User: My nanobody covers a largely helical face of the DUF6673 domain-containing protein from Oscillospiraceae. What does that surface offer?

Target: MRINGVELPLDLYDLETAGRVQKALCNLSQELGALERKDVDWCESLREQMGAICRFFDTAFGKGTARRLFGRRQNLRSGYDAVNEFFRAFYEIRSRPDML

Starting binder: EVQLVESGGGLVQAGGSLRLSCAASGFTISGGWSYWYRQAPGKEREWVAAILRFGFTDYADSVKGRFTISRDNSKNTVYLQMNSLKPEDTAVYYCNVWDVSSGGTLKYYWGQGTQVTVSS

Backbone model:
């Protein structure tokens, strides 16, 4: 798949790759869920959300991936756009109306 | 038992409006990633809109400014408000929700779809 001009190889028939992606999705869901329950100021919330997104891509595709996608100036809209693009591409690989 | 049920489709004239609903049961929709897709006859299913955690939304270019995705957590429901409808919007509309269970098991759910027909 290609996100922000970066080619990210994704072979979900490879069991090691599927395992990393599943772990990354689980971590992202848990981190964002925990953050929604925190009582933090909105600026810190934005920073922690971006951190969770960066960790998602690094877990799924390897260390340094988030830096390649977002560079030094991290923007939370760009982070969520990249996550959305991932889910759309992931859907195309795995999707049918009745897929697990 | 997990279900997603779409409703609100129908026949409408061009320029009209419809509001689609996707009601979830068996899991909490606010903890996931919610999408609307559509499929016209003879075409591949295409993404329409997304609502992510913390309320971030995104739209396909073809619907930006006309469609609005929203979520009501108290009703466990995702909505798609469709305004300024065009014949090209004629399709079956599907709700899709992604969730990761506490075992790390990825789950995703599809609704059965609701038909939207826009007459010229």
């Amino acid at each position: 798949m290609r996100i922000n001009g970066v080619e990210l190889p994704l072979d979900l028939y490879d069991l090691e790759t599927a395992g990393r992606v599943q772990k990354a999705l689980c971590n992202l869901s848990q981190e964002l869920g925990a953050l929604e329950r925190k009582d933090v100021d909105w600026c810190e919330s934005l920073r922690e959300q971006m951190g969770a997104i960066c960790r998602f891509f690094d877990t799924a595709f390897g260390k340094g991936t988030a830096r390649r996608l977002f560079g030094r100036r991290q923007n939370l809209r760009s982070g969520y756009d990249a996550v959305n693009e991932f889910f759309r591409a992931f859907y195309e690989i795995r999707s049918r109306p009745d897929m697990l | 038992e997990v279900q997603l049920v779409e409703s609100g489709g129908g026949l409408v004239q061009a320029g009209g409006s419809l509001r689609l609903s996707c009601a979830a049961s068996g899991f909490t929709i606010s903890g996931g990633w919610s999408y609307w897709y559509r499929q016209a006859p003879g075409k591949e299913r295409e993404w329409v809109a997304a609502i992510l955690r913390f309320g971030f939304t995104d739209y396909a270019d073809s619907v930006k400014g006309r469609f609005t995705i929203s979520r009501d957590n108290s009703k466990n429901t995702v909505y798609l408000q469709m305004n300024s409808l065009k014949p090209e919007d004629t399709a079956v509309y599907y709700c899709n929700v992604w969730d990761v269970s506490s075992g790390g098991t990825l789950k995703y759910y599809w609704g059965q779809g609701t038909q939207v027909t826009v007459s010229s």

Reply: Numbering each chain sequentially, without an antibody scheme, the binder's CDR1 and CDR3 meet the target's hydrophobic Leu25, Leu28, Phe87 and Phe90. CDR2 reaches a more polar area around the target's Glu36, Arg77 and Tyr80. Nothing here is measured: all structures and outcomes come from a prediction model. Each trial mutates the working design, meaning the best binder so far.

User: The first trial is F56Y in CDR2, where Phe56 lies against target Leu76, Arg77 and Tyr80. Would it change binding?

Reply: Yes, binding is predicted to strengthen, and this becomes the working design. Tyr56 gives up target Leu76 but hydrogen-bonds to Asp81. The hydroxyl probably helps by giving the ring a polar partner.

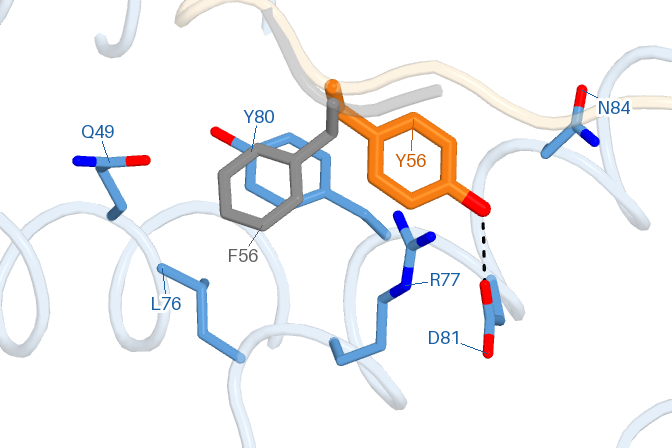
F56Y, with the old side chain gray, the new one orange, and target residues including Arg77, Tyr80 and Asp81 blue. Here and below, any dashes link polar atoms that lie close in one sampled model; some don't hold up in repeat predictions, and the text doesn't count them.

User: Binder Ala50 grazes target Asn84, and Leu106 in CDR3 contacts target Leu25. Does A50V with L106D enhance binding?

Reply: No, predicted binding falls. Val50 meets target Asn84, and Asp106 trades Leu25 for a salt bridge with target Arg94. That exposed bridge may not repay the lost hydrophobic contact, though either mutation could be responsible.

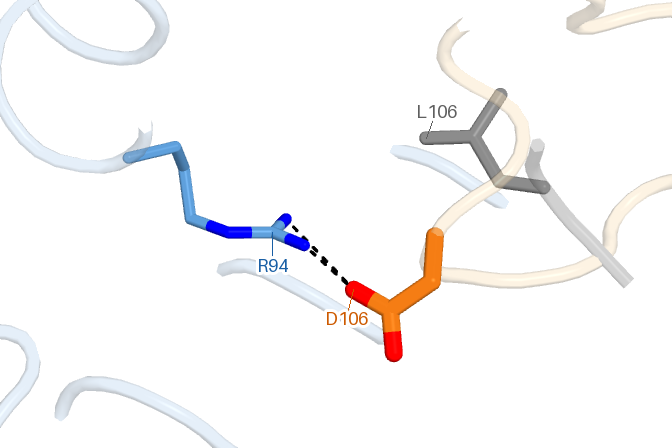
L106D near target Arg94, with the old binder laid onto the new pose.

User: Trp33 in CDR1 rests on target Leu28, Ser29 and Phe87. Label W33K as gain, loss or neutral.

Reply: A large predicted loss. The model cannot place the binder reliably, probably because a charged, flexible lysine is a poor substitute for a broad ring on this hydrophobic patch.

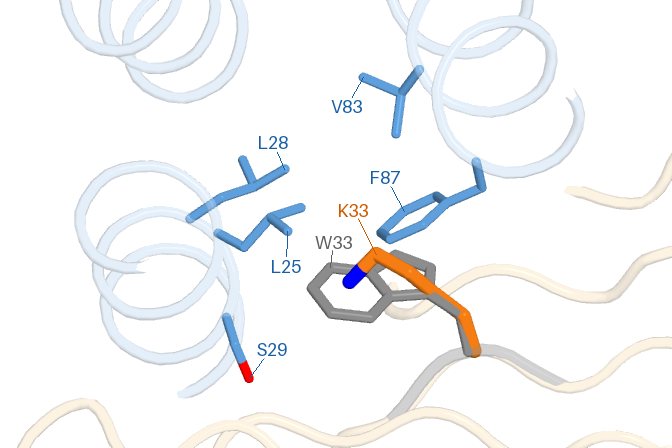
W33K laid onto the earlier pose, near target Leu28, Ser29 and Phe87.

User: Binder Thr57 hydrogen-bonds to target Arg77 through its backbone. How would you rate T57D?

Reply: Neutral, most likely, so the working design stays. Asp57 keeps the bond, which presumably depends little on the side chain.

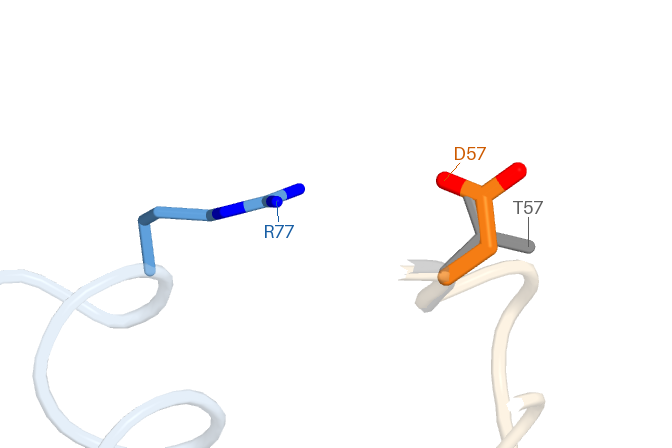
T57D beside target Arg77.

User: Binder Arg53 touches target Leu32 and salt-bridges Glu36, while binder Tyr108 lies on target Arg94. Would R53H with Y108W bind differently?

Reply: Yes, more strongly in the model, and both are carried forward. His53 keeps both target neighbours without the salt bridge, while Trp108 adds target Phe90. The larger ring may cover more hydrophobic surface, but neither mutation can be credited alone.

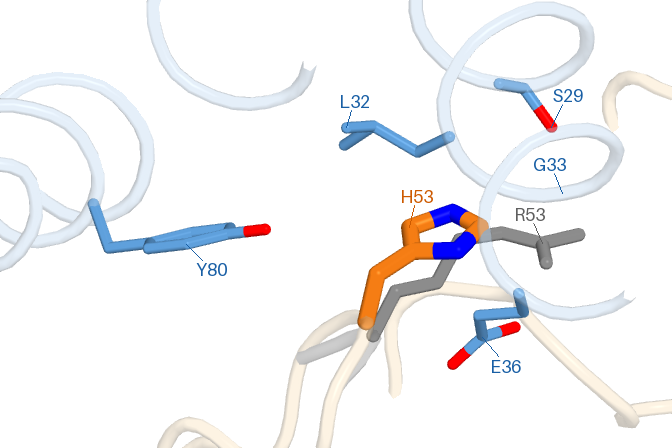
R53H near target Leu32 and Glu36.

User: Ser34 in CDR1 has no lasting target contact. Does S34M enhance binding?

Reply: No, it reduces predicted binding. Met34 makes no lasting contact either, and binder Leu52 loses target Val83. The extra bulk may shift neighbouring loops, but the contacts leave the cause unclear.

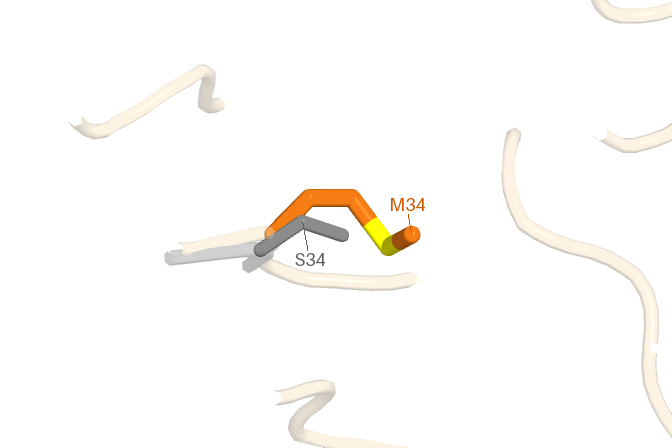
S34M, with no target residue close enough to draw.

User: Binder Leu52 contacts target Tyr80 and Val83, and binder Gly104 skims target Cys26. Is L52M with G104N a gain, a loss or neutral?

Reply: Neutral in the prediction, so neither is kept. Met52 adds target Asn84, and the Asn104 backbone hydrogen-bonds to target Gln22. These additions may be minor, or the mutations may offset each other.

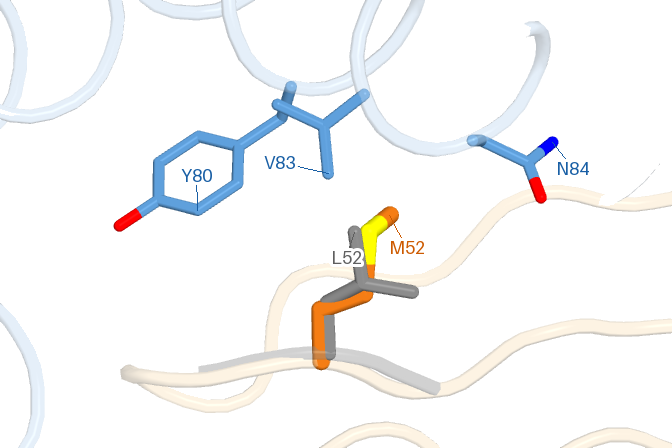
L52M near target Tyr80, Val83 and Asn84.

User: Binder Gly31 has no steady contact. Phe54 in CDR2 sits against target Leu35, Glu36 and Gln49, with a backbone hydrogen bond to Glu36. Rate G31Q with F54Y.

Reply: Very harmful, most likely. Gln31 only brushes target Ser29, while Tyr54 adds hydrogen bonds to the target backbone at Leu35 and Glu36. Burying a hydroxyl may cost more than those bonds return, or the CDR1 loop may need its glycine.

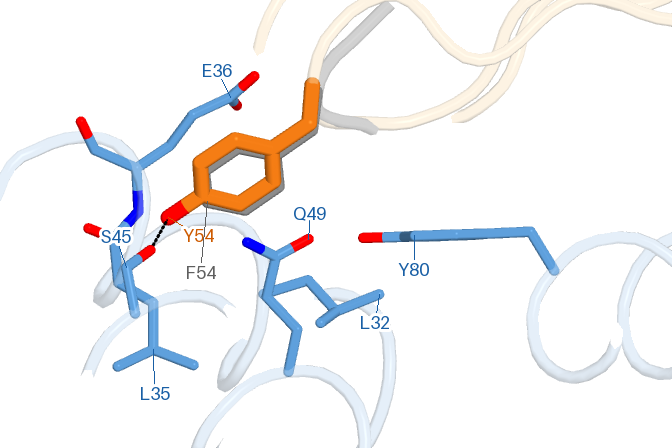
F54Y near target Leu35, Glu36 and Gln49.

User: Would F54Y with L106Y change binding? Binder Phe54 has those same contacts, and Leu106 touches target Gln22 and Leu25.

Reply: Yes, modelled binding is much weaker. Tyr54 forms the same new bonds, and Tyr106 swaps target Leu25 for Cys26. Two large drops cast suspicion on the shared tyrosine without isolating it.

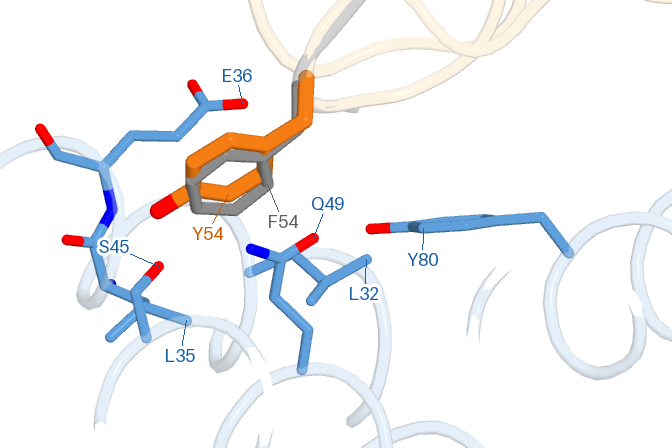
F54Y among target Leu32, Leu35, Glu36 and Gln49.

User: Does F54I with T57S enhance binding? These alter the binder's ring by target Leu35 and the residue bonded to target Arg77.

Reply: No, predicted binding drops sharply, and no dependable arrangement emerges. Since binder position 57 tolerates aspartate, isoleucine is the likelier cause: its branched shape may fit poorly where a flat ring lay.

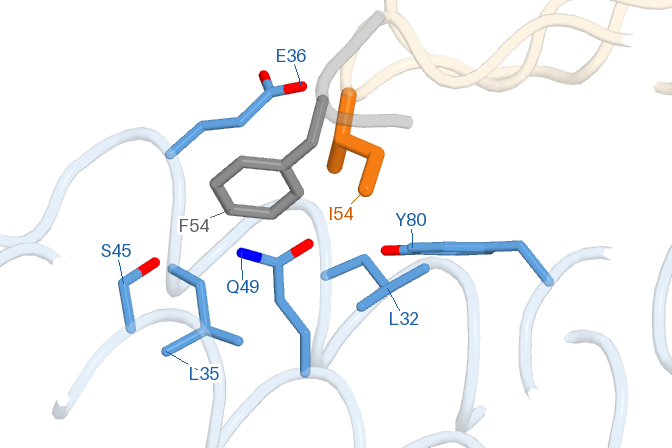
F54I near target Leu35, Glu36 and Gln49.

User: Binder Asp58 sits near the like-charged target Asp81, and Leu106 lies on target Gln22 and Leu25. How would you label D58M with L106D?

Reply: A large predicted loss, with the binder's placement uncertain. Any relief of charge repulsion seems outweighed, perhaps by putting aspartate beside target Leu25, although Met58 could also hurt.

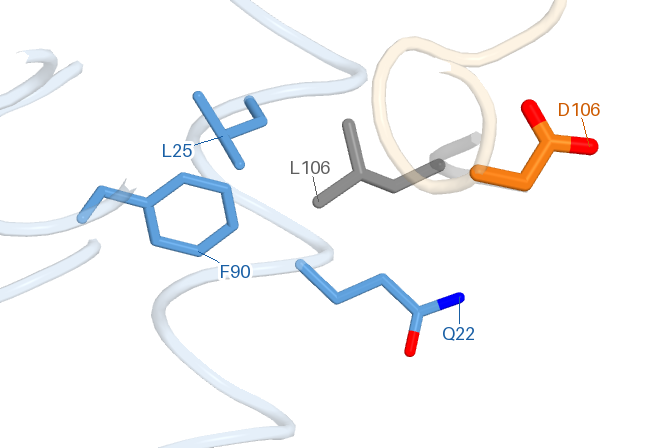
L106D near target Gln22, Leu25 and Phe90.

User: Binder Val100 contacts target Cys26 and Ser29, and Phe54 still meets target Leu35, Glu36 and Gln49. Rate F54Q with V100G.

Reply: Most likely very harmful. Gln54 keeps its backbone bond but loses target Leu35, and Gly100 only skims target Ser29 and Gln30. Both remove nonpolar surface, which plausibly explains the drop.

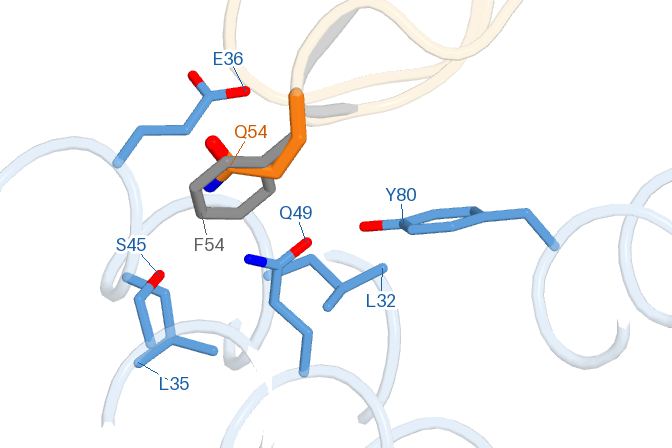
F54Q near target Leu35, Glu36 and Gln49.

User: Binder Tyr35 lies on target Phe87, and Ala50 just reaches target Asn84. Would Y35K with A50L bind differently?

Reply: Yes, far more weakly by prediction, and the model settles on no trustworthy complex. Lysine may disrupt the aromatic contact, and leucine may crowd a small space.

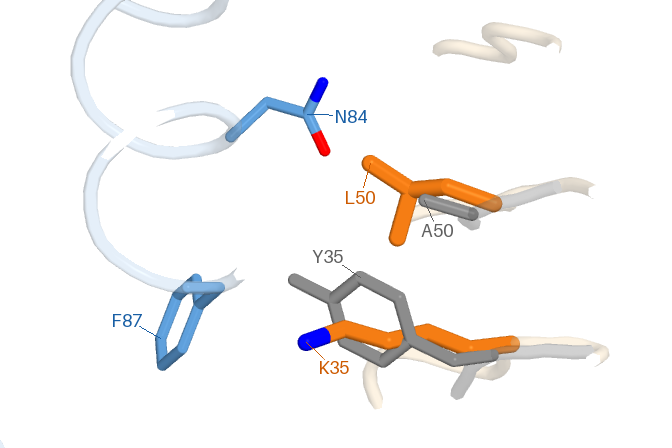
Y35K and A50L near target Asn84 and Phe87.

User: Does L52M with D99V enhance binding? Binder Leu52 touches target Tyr80 and Val83, while Asp99 in CDR3 has no steady contact.

Reply: Yes, predicted binding improves, and both join the working design. Met52 again adds target Asn84. Elsewhere, binder Arg45 gains target Tyr91 and Pro97, and binder Asp58 salt-bridges target Arg77. Val99 has no steady contact, so it may act by reshaping CDR3, though the two mutations' shares are unresolved.

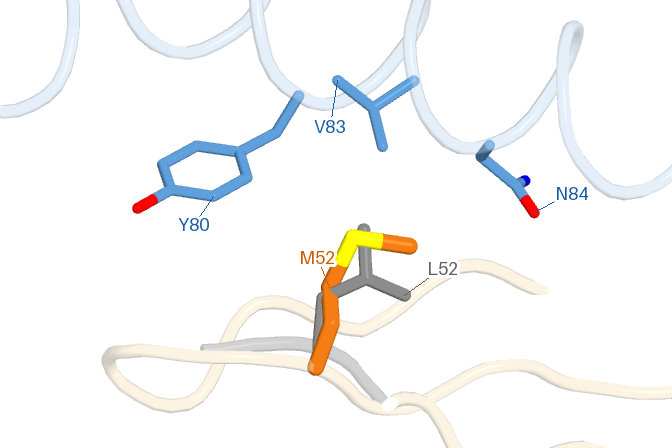
L52M beside target Tyr80, Val83 and Asn84.

User: Binder Ala50 grazes target Asn84, and Trp108 now rests on target Phe90 and Ser95. Label A50Q with W108Q.

Reply: A large predicted loss. Gln50 contacts target Asn84, but Gln108 only brushes target Tyr91, and binder Arg45 loses Tyr91 and Pro97. Both the missing ring and crowding at binder position 50 could contribute.

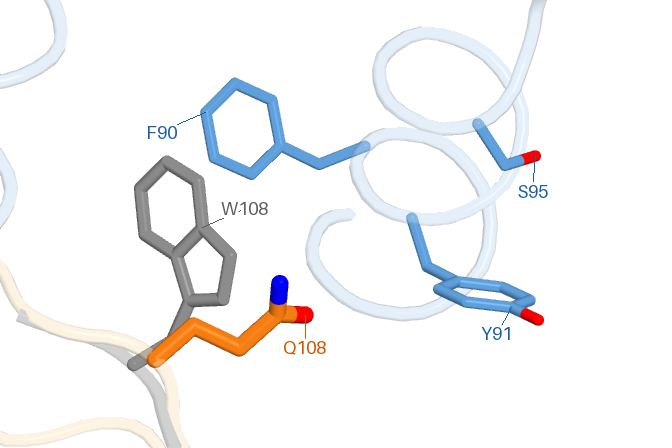
W108Q near target Phe90, Tyr91 and Ser95.

User: Rate F54L with D58S. Binder Phe54 meets target Leu35, Glu36 and Gln49, and Asp58 bridges to target Arg77 near Asp81.

Reply: Harmful, most likely. Leu54 touches target Leu32 instead of Leu35, Ser58 forfeits the salt bridge, and binder Tyr56 loses some contact. Either shorter side chain may loosen CDR2's fit.

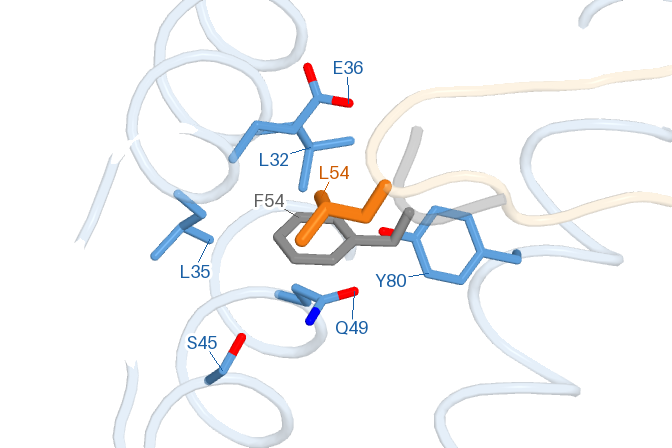
F54L near target Leu32, Leu35 and Glu36.

User: Trp98 in CDR3 spans target Phe87, Phe90 and Ser95. Would W98M change binding?

Reply: Yes, it is expected to weaken. Met98 retains only target Phe87, and binder Tyr35 loses a hydrogen bond to target Asn84. Methionine is hydrophobic but probably too narrow to cover this patch.

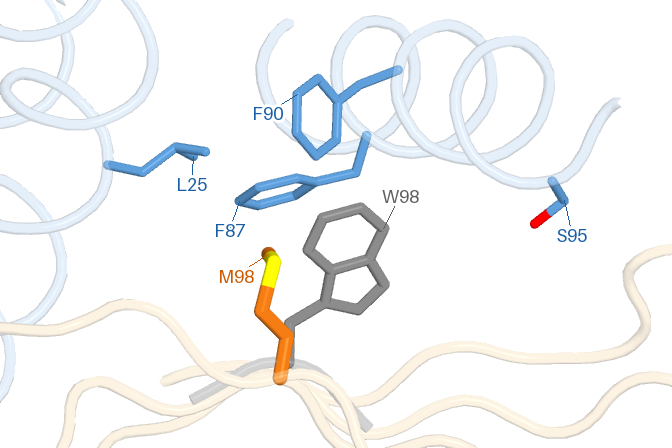
W98M near target Phe87, Phe90 and Ser95.

User: Thr105 in CDR3 lightly touches target Gln22 and Cys26. Does T105I enhance binding?

Reply: No, computed binding falls. Ile105 only skims target Cys26, binder Leu106 loses a backbone bond to target Gln22, and binder Trp108 leaves target Phe90. Threonine may help hold the loop in position.

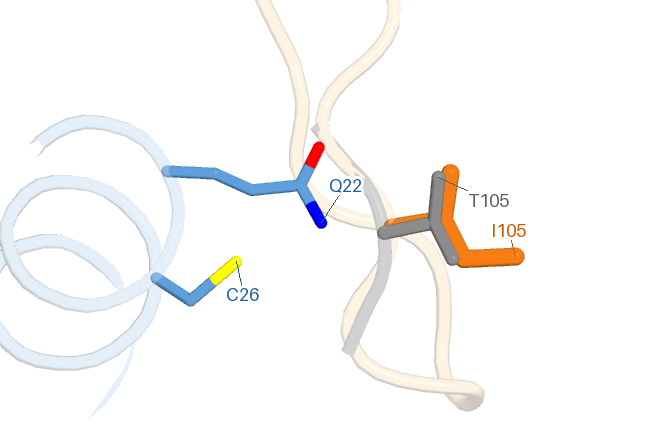
T105I near target Gln22 and Cys26.

User: Binder Trp98 and Trp108 both touch target Phe90 and Ser95, and Trp98 also meets Phe87. Is W98Y with W108R a gain, a loss or neutral?

Reply: A predicted loss. Tyr98 keeps both target phenylalanines but not Ser95, while Arg108 merely brushes Ser95. Reduced aromatic coverage is a plausible cause, though neither mutation is isolated.

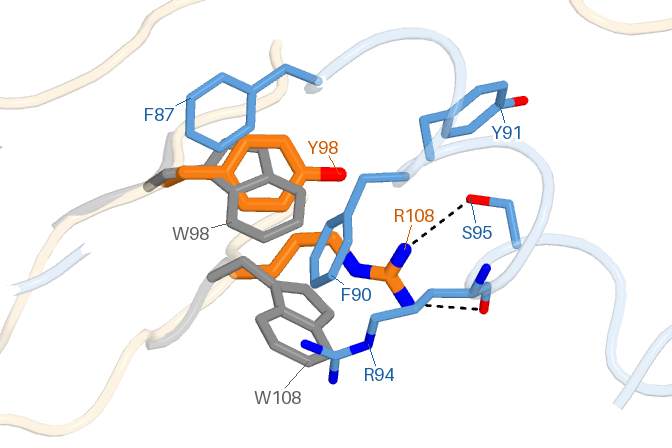
W98Y and W108R near target Phe87, Phe90 and Ser95.

User: Which design is best overall, and what does this target want?

Reply: The best carries L52M, R53H, F56Y, D99V and Y108W. It is predicted to bind far better than the start, with a confidently modelled interface.

Final binder: EVQLVESGGGLVQAGGSLRLSCAASGFTISGGWSYWYRQAPGKEREWVAAIMHFGYTDYADSVKGRFTISRDNSKNTVYLQMNSLKPEDTAVYYCNVWVVSSGGTLKWYWGQGTQVTVSS

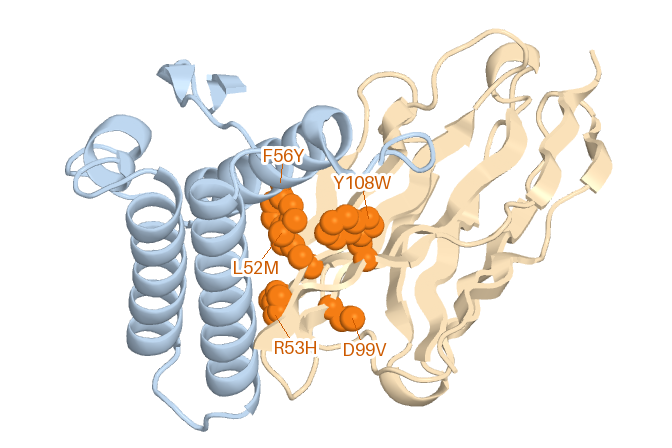
The final complex, target pale blue and binder pale orange, with side chains that differ from the start as orange spheres.

The predictions favor broad aromatic rings over the target's Leu25, Leu28, Phe87 and Phe90. Single mutations support the binder's Trp33 and Trp98, while paired ones point to Tyr35, Trp108 and the nonpolar Val100 and Leu106.

In CDR2, they favor Tyr56, whose hydroxyl reaches target Asp81, and Phe54 against target Leu35. Every replacement of Phe54 fares worse, though always alongside another mutation. Binder Met52 and His53 suit the surface around target Tyr80 and Leu32, and position 57 works through its backbone.

They disfavor charges on the hydrophobic patch, isoleucine at binder position 105, methionine at 34 and, less certainly, anything larger than alanine at 50. An added hydrogen bond or salt bridge does not by itself mean stronger predicted binding, particularly when it displaces a hydrophobic contact.